A protein surface that mixes charged side chains, hydrophobic groups and exposed backbone is a demanding partner for an antibody. Burying a polar group costs it its water, so the binder must supply a replacement partner while also fitting closely against the nonpolar parts. The surface in this case belonged to the archaeal H/ACA RNA-protein complex protein Gar1, and the binder was an antibody Fv.

Target sequence: MQFLGNVQEVTVDGKLVVRATFTPKPRDRVWDNRKKLIGYIVRIFGPVDSPYVTVEPTGDTSLLSVAGRQVYIDGVDDHGKTKGRGRGDNPLPGMQQRTSSQGL

Starting Fv: VH: EVQLVESGGGLVQPGKSLKLSCEASGFILSEYKLHWVRQAPGRGLESVAYIIGLYGRTKYADAVKGRFTVSRDNAKNLLFLQMNILKSEDTAMYYCARLGNDTAYWGQGTMVTVSS VL: DIQMTQSPSSLPASLGDRVTINCQASQDTSAPWNWYQQKPGKAPKLLIYYDDNLEDGVPSRFSGSGSGRDSSFTISSLESEDIGSYYCQQFYDGMVTFGPGTKLEIK

Here is the predicted structure of the unmutated complex.
């Protein structure tokens, strides 16, 4: 999983706004750090190098508790990139410590 | 325990109105997206509407848009479906549901029959 | 809007048969596929979520799969308690969307 960003806010129509660390694709699945499905990418807008994305949440996502939550995209990366090296021999513990490095 | 209980179904004539209620327990309605789903006798499941968020944003299926209105009373944890200008094709069992990615909560439904 | 097809619409089968039900969406939503069972006079019951995960208490003879626009649901050995209707499901544009259903009958 690749770190997308934190949920900044919930819009009046119930979408999640994330300031993204990379550009995802529309309809990418969005997960929390426990592999719970949060929703899907709907729109991408704003600055080219740090876009905003909107996420359509699933019916199991609490709209009051989701703000600030770290969210992720299902992605393929290089073999053993950050999961087991000096950046994170332990990518699981690094998830809270290394959110900026996409330590999943 | 999460529970949903529908009420207010019955027999009505075409062109009349009916209001359904759904009582939720075990969770706070305004924290989740809530759905109305219907099923005509011998037919499949059809989404009717949802309501979401603290301010109650709604969306409707095309077949009911402009005739049906979802509302809620957050203090009483009640969800409503106001059905106006009822047609024979609105005859169905109506379910209130909270649907998630690894769980689903359904009421037992309330039957609405629209007949002359 | 998304259109969903589900086949077969009616499925008579014998006890012990392997049965398979298929769904297809009109477009690839990348959304997970869920499967519901509905007994006559009862609310729908979630069986399969996230393409291939069994809900708690669901027998291991049930299985599912999902890939792109397609999903498949299988009962490996049909039992009498499996009669009912089966629906595939996805979320699309915030709305819950169901396939048209399959009525499973024991011969």
């Amino acid at each position: 999983m690749q770190f997308l960003g934190n949920v900044q806010e919930v819009t009046v129509d119930g979408k999640l706004v994330v300031r993204a660390t990379f550009t995802p694709k529309p309809r990418d699945r969005v997960w929390d750090n426990r592999k719970k499905l949060i929703g899907y990418i709907v729109r991408i807008f704003g600055p080219v190098d740090s876009p905003y994305v909107t996420v359509e949440p699933t019916g199991d996502t609490s709209l009051l508790s989701v703000a600030g939550r770290q969210v992720y995209i299902d992605g393929v990366d290089d073999h053993g990139k950050t999961k087991g090296r000096g950046r994170g021999d332990n990518p699981l513990p690094g998830m809270q410590q290394r959110t900026s490095s996409q330590g999943l | 325990e999460v529970q949903l209980v529908e009420s207010g179904g019955g027999l009505v004539q075409p062109g009349k109105s009916l209001k359904l209620s759904c009582e939720a327990s075990g969770f706070i309605l305004s924290e989740y997206k809530l759905h109305w789903v219907r099923q005509a006798p011998g037919r499949g499941l059809e989404s009717v509407a949802y309501i979401i968020g603290l301010y109650g944003r709604t969306k409707y299926a095309d077949a009911v848009k402009g005739r049906f209105t979802v509302s809620r009373d957050n203090a009483k944890n009640l969800l409503f479906l106001q059905m106006n200008i009822l047609k024979s094709e609105d005859t169905a069992m109506y379910y209130c549901a909270r649907l998630g990615n690894d769980t689903a909560y359904w009421g037992q439904g309330t039957m609405v029959t629209v007949s002359s | 809007d998304i259109q969903m097809t589900q086949s077969p619409s009616s499925l008579p089968a014998s006890l012990g048969d392997r049965v398979t039900i298929n769904c297809q969406a009109s477009q690839d939503t990348s959304a997970p596929w869920n499967w519901y069972q509905q007994k006559p006079g009862k609310a729908p019951k979630l069986l399969i979520y996230y393409d291939d995960n069994l809900e708690d208490g669901v027998p291991s003879r049930f299985s599912g799969s999902g890939s792109g626009r397609d999903s498949s649901f299988t009962i490996s050995s049909l039992e009498s308690e499996d009669i009912g209707s089966y629906y595939c499901q996805q979320f699309y544009d915030g709305m819950v969307t169901f396939g048209p259903g399959t009525k499973l009958e024991i011969k």

All structures and effects described here were computed from models of the interface, and none was measured. Residues are numbered sequentially along each chain, with H: marking the heavy chain, L: the light chain and no prefix the target. Each trial was built on and compared with the parent sequence, the best design up to that point. The starting Fv had no reliably modelled position on Gar1.

Trial 1 combined H:Y32R, H:T58I and L:Y92H, in CDR-H1, CDR-H2 and CDR-L3, and was predicted to destabilize the complex. Neither parent nor variant docked convincingly, so contacts could not explain the difference.

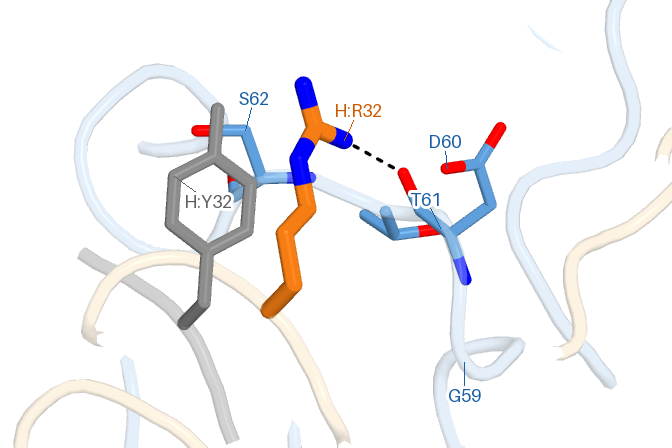
H:Y32R near target G59, D60, T61 and S62, with the old side chain gray, the new one orange and target residues blue. Only one of the repeated predictions is pictured each time, with dashes for its possible hydrogen bonds; the text follows the consensus of the predictions, so the two can differ.

In trial 2, H:T103N in CDR-H3 was predicted to be destabilizing on its own. A small branched alcohol became an amide, but the binding geometry remained too uncertain to show why that mattered.

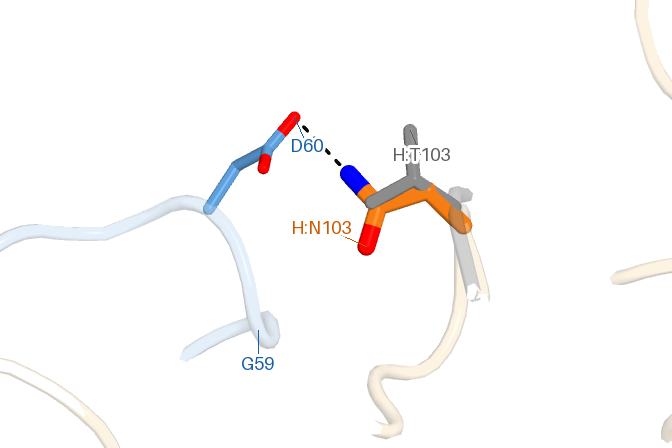
H:T103N beside target G59 and D60.

Trial 3 introduced H:Y32M, H:R57M and H:R98D, one in each heavy-chain CDR, and the predicted complex was less stable. The set removed an aromatic ring and considerable positive charge, again without yielding a dependable interface.

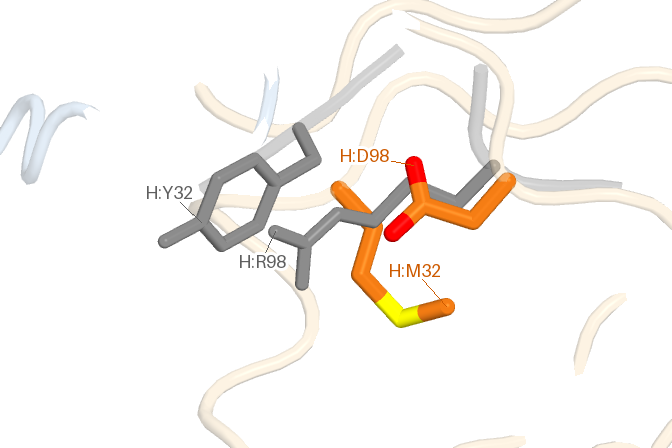
H:Y32M and H:R98D, with no target residue close enough to draw.

For trial 4, H:E31M in CDR-H1 joined H:N101L and H:T103N in CDR-H3, with destabilization predicted. The methionine and leucine made these loops more hydrophobic, but no credible docking emerged.

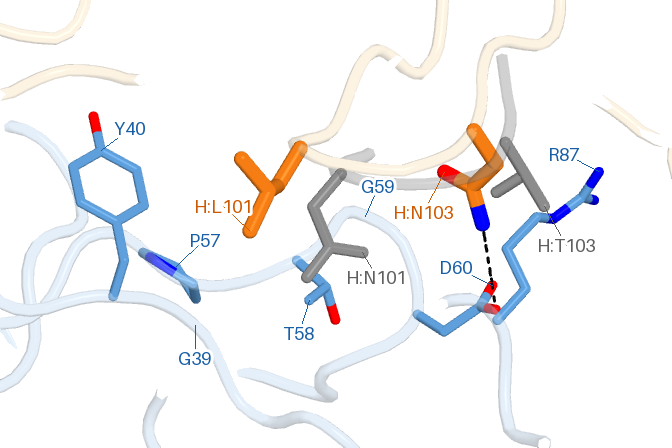
H:N101L and H:T103N near target Y40, T58, G59 and D60.

Trial 5 made H:Y32V in CDR-H1, H:I52V in CDR-H2 and L:Y50L in CDR-L2, which together were predicted to destabilize the complex. Each side chain became smaller, and the placement stayed unresolved. The starting Fv was therefore still the parent sequence.

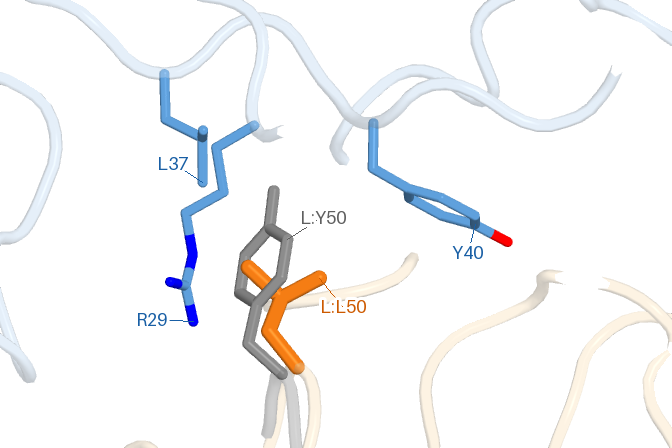
L:Y50L near target R29, L37 and Y40.

Trial 6 tested L:Y50F alone, and it was predicted to stabilize the complex. The Fv now settled into a defined position, with the L:F50 ring against R29 and Y40 and its backbone hydrogen-bonded to R29. Phenylalanine lacks tyrosine's hydroxyl, which may have made the ring easier to accommodate in this particular arrangement. The variant became the parent sequence.

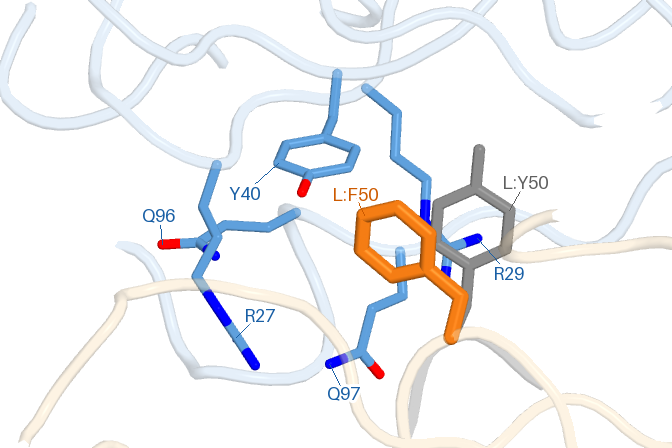
L:Y50F among target R27, R29 and Y40.

In trial 7, the framework substitution L:Y49F, with L:F50L and L:D51M in CDR-L2, left predicted stability about unchanged. The Fv bound in a different orientation, and position L:49 made no lasting contact before or after. L:L50 gave up R29 and Y40 and only grazed L37, while L:M51 brushed R29 in place of the salt bridge from L:D51 to R27. The new orientation may have compensated for these losses. The parent sequence was kept.

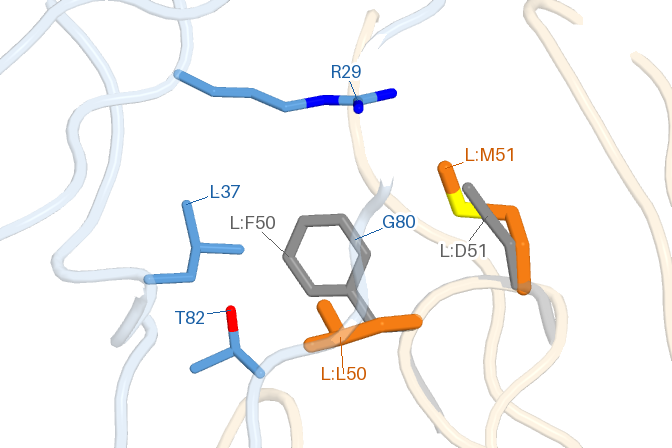
L:F50L and L:D51M near target R29 and L37.

Trial 8 brought together H:E31L, H:T103S and the reversion L:F50Y, and was predicted to destabilize the complex strongly. In the parent, H:E31 hydrogen-bonded to S62, lay against S62 and L64, and paired its backbone with that of L63, while H:T103 rested on G59 and D60. The variant no longer docked reliably. Leucine cannot replace glutamate's side-chain hydrogen bond, but any of the substitutions could have contributed.

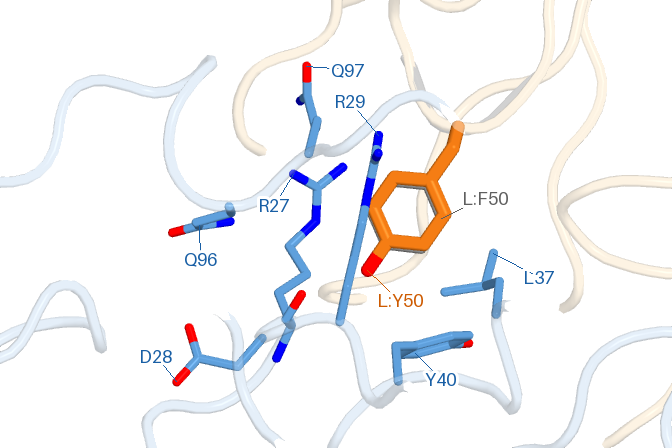
L:F50Y with target R27, R29, L37 and Y40.

Trial 9, comprising H:K33I in CDR-H1, L:S30N in CDR-L1 and L:Y49W, also gave a predicted destabilization. H:K33 had formed a salt bridge with E56, whereas isoleucine merely skimmed L63. L:N30 kept the backbone hydrogen bond to R27 and added contact with P26, and L:W49 just reached L37. As the Fv shifted, H:I52 left L63, H:L54 met V10 and L63, and H:Y55 bonded to the V10 backbone. The lost charge pair may have outweighed these gains, though it was not tested alone.

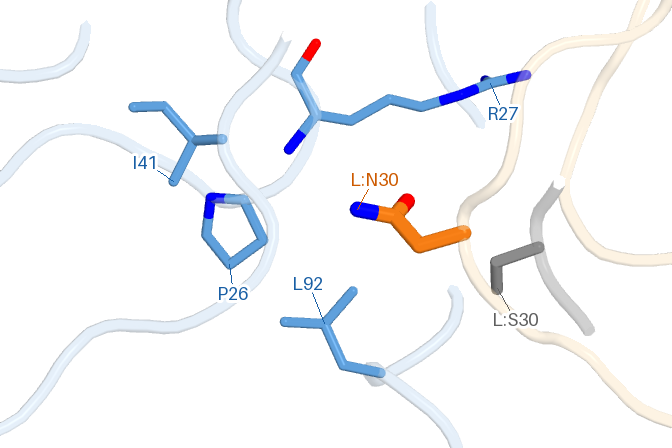
L:S30N beside target P26, R27 and I41.

With H:S30R in CDR-H1, H:I52V and L:S30N, trial 10 was predicted to stabilize the complex substantially. The longer H:R30 lay against L64, which serine had hardly reached. H:V52 kept D13 and G14 but released L63, and L:N30 preserved serine's contacts with R27. H:L54 and H:Y55 gained the same contacts as in trial 9, this time with H:K33 left in place. The smaller valine may have helped CDR-H2 settle, but the credit belonged to the set, which was carried forward whole.

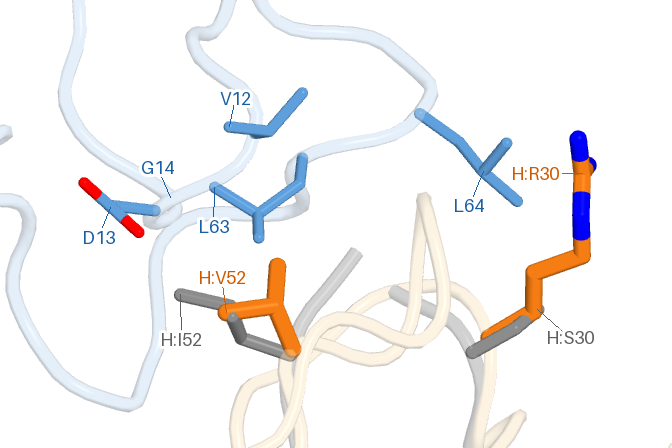
H:I52V and H:S30R near target D13, G14, L63 and L64.

Trial 11 applied H:Y55T in CDR-H2, L:P32L in CDR-L1 and L:F50Y, and further stabilization was predicted. H:Y55 had spanned V10 to V12, while the shorter threonine concentrated on V12 and hydrogen-bonded to its backbone. L:L32 added R27 to proline's contact with Y40. L:Y50 lay across L37, G39, Y40 and T58, with a backbone hydrogen bond to R29.

The accompanying shift brought H:R57 against D13 and H:N101 to T58 and D60, while H:Y32 left G59 and H:L54 left V10 and L64. Tyrosine at L:50 had been bettered by phenylalanine in trial 6, so its value apparently depended on its neighbors. This variant became the parent sequence.

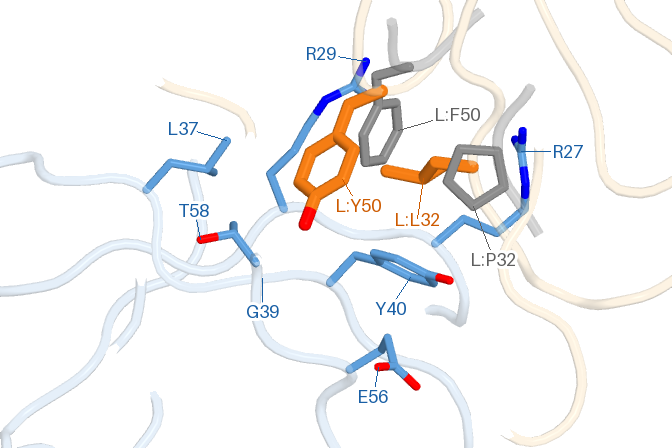
L:F50Y and L:P32L with target R27, R29, L37, Y40 and T58.

Trial 12 changed only H:G100D in CDR-H3, and a large destabilization was predicted. Glycine had sat lightly against G59 and D60. Aspartate formed a salt bridge with K36 and a hydrogen bond to the D60 backbone, but it also placed its negative charge near that of D60, and the Fv took up a different orientation. Repulsion and the loss of glycine's compactness and flexibility probably cost more than the new bonds returned.

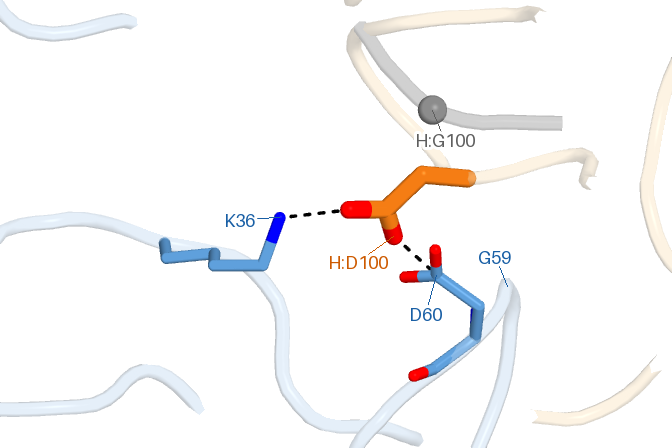
H:G100D near target K36, G59 and D60.

In trial 13, the single substitution L:Y50R was predicted to destabilize the complex. Arginine kept L37 and reached W31 and the R85 backbone, but abandoned R29, G39, Y40 and T58. Despite gains at H:L54 and H:N101, the shift also broke the salt bridge between H:R57 and D13. A flexible cation was probably a poor substitute for a ring beside the target's own arginines.

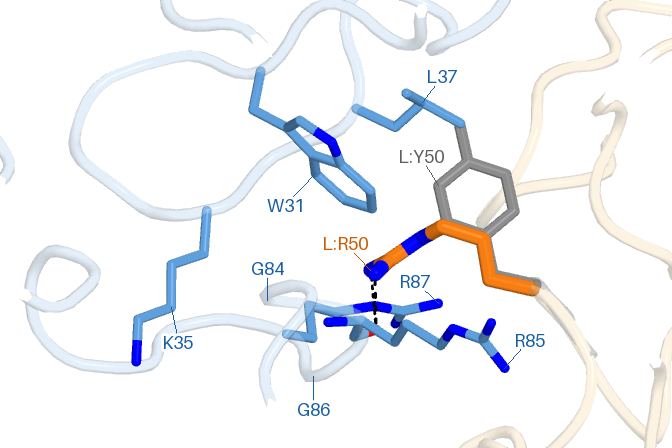
L:Y50R near target W31, L37 and R85.

Trial 14 paired the reversion H:V52I with L:A31S and L:W33F in CDR-L1, lowering predicted stability. Isoleucine touched D13 and G14 just as valine had. L:A31 had contacted Y40 and hydrogen-bonded to R27 through its backbone, whereas serine only brushed R27, and L:F33 lost tryptophan's faint contact there. L:D51 and the framework residue L:S67 also lost their bonds to R27, suggesting that the harm lay mainly on the light-chain side.

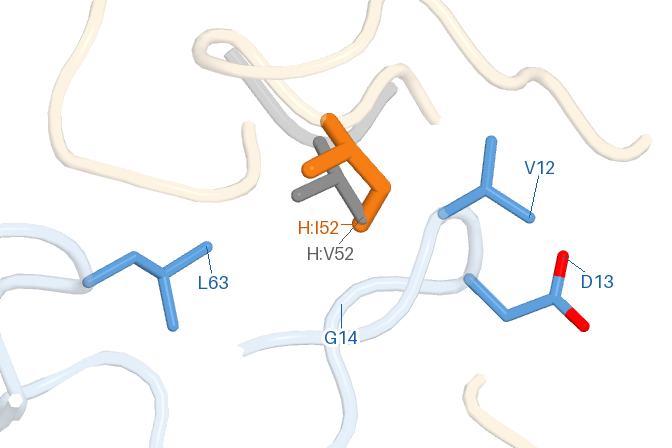
H:V52I beside target D13, G14 and L63.

H:N101V, alone in trial 15, was predicted to be destabilizing. Valine kept T58 and added Y40, but the backbone hydrogen bonds from H:101 and H:D102 to D60 disappeared. H:D102 moved toward L37 and T58, and L:A31 left Y40. A β-branched residue favors different backbone angles from asparagine, so it may have reshaped the loop that held D60.

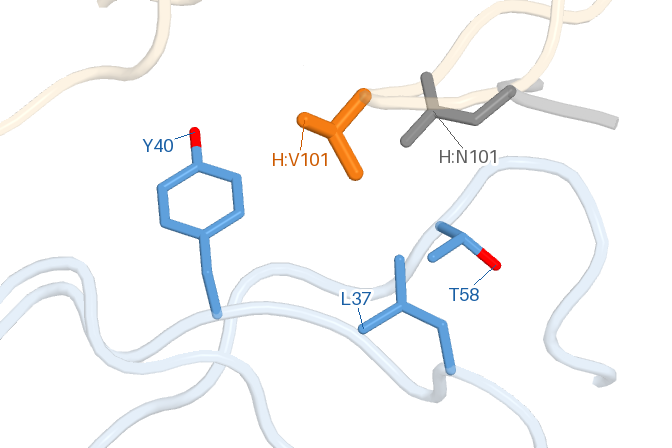
H:N101V with target L37, Y40 and T58.

Trial 16 combined H:R98A, H:N101Y and L:N30D, and the predicted stability fell sharply. In the parent, H:R98 formed a salt bridge with D60 and a hydrogen bond to the G59 backbone, H:N101 engaged T58 and D60, and L:N30 touched P26 and bonded to the V42 backbone. The variant had no dependable docking. Alanine could not pair with D60, tyrosine added bulk, and aspartate lacked the amide donor, but their separate costs were unknown.

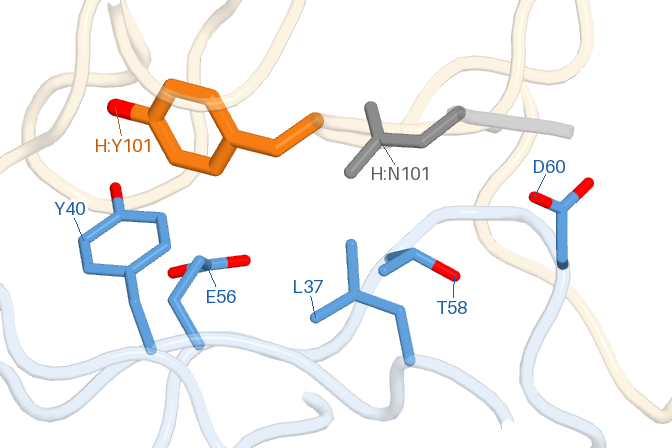
H:N101Y near target Y40, E56, T58 and D60.

In trial 17, H:R30I, L:N30G and L:A31S were predicted to destabilize the complex markedly. H:I30 only grazed L64, as arginine by then did. L:G30 lost P26 and the bond to V42, while L:S31 lost the bond to R27 and most of its contact with Y40. H:N101 and H:D102 lost their backbone bonds to D60, although H:T103 gained a hydrogen bond there. Loosening CDR-L1 may thus have disturbed CDR-H3 as well.

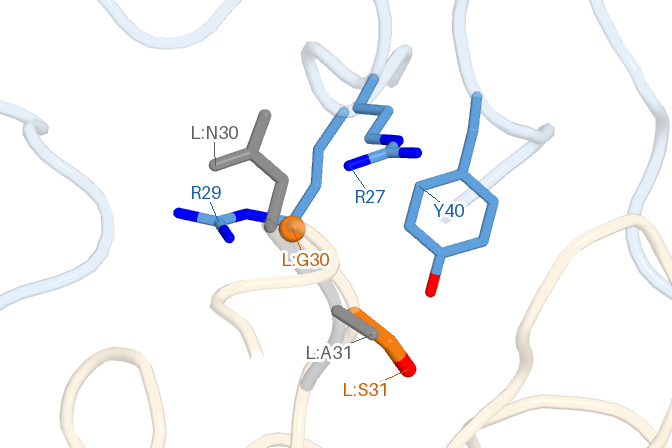
L:N30G and L:A31S near target R27, R29 and Y40.

The best design overall came from trial 11. It carried H:S30R, H:I52V, H:Y55T, L:S30N and L:P32L, with L:50 back at its original tyrosine, and was predicted to form a far more stable complex than the starting Fv, with a well-defined interface.

Final Fv: VH: EVQLVESGGGLVQPGKSLKLSCEASGFILREYKLHWVRQAPGRGLESVAYIVGLTGRTKYADAVKGRFTVSRDNAKNLLFLQMNILKSEDTAMYYCARLGNDTAYWGQGTMVTVSS VL: DIQMTQSPSSLPASLGDRVTINCQASQDTNALWNWYQQKPGKAPKLLIYYDDNLEDGVPSRFSGSGSGRDSSFTISSLESEDIGSYYCQQFYDGMVTFGPGTKLEIK

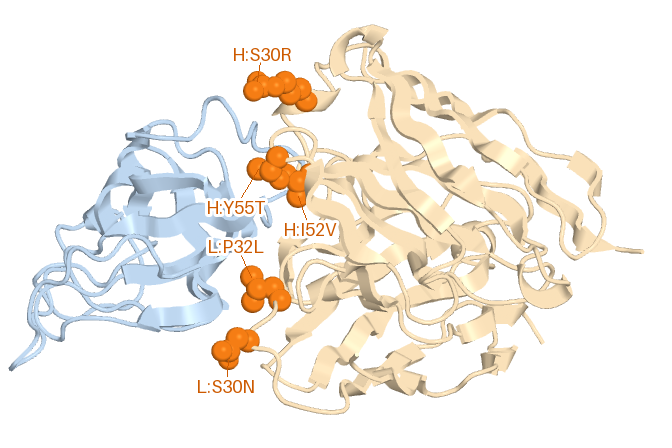
The whole final complex, with the target pale blue, the binder pale orange and side chains that differ from the start as orange spheres.

The predictions favored a binder that met this target's charges with opposite ones: acidic L:D51 and L:D52 at R27 and R29, and basic H:R57 and H:R98 at D13 and D60. Around Y40 they favored nonpolar contact from a small L:A31, an aliphatic L:L32 and an aromatic L:50, with L:Y49 against L37 and the L:N30 amide bonding to the V42 backbone. Along T58 to L64, they favored a CDR-H3 that could hydrogen-bond through its backbone, with glycine at H:100 and asparagine at H:101, supported by polar H:E31 and aromatic H:Y32. Compact H:V52 and H:T55 suited V12 to G14, with H:L54 against L63. Many of these preferences rested on modelled contacts or grouped substitutions.

The clearest choices to avoid, each tested alone against a docked parent, were aspartate at H:100, valine at H:101 and arginine at L:50. Serine at L:31 and the removal of H:K33 or H:R98 appeared only in combinations predicted to be destabilizing. Throughout, a new local contact was no assurance of predicted stability when the Fv shifted and gave up bonds elsewhere.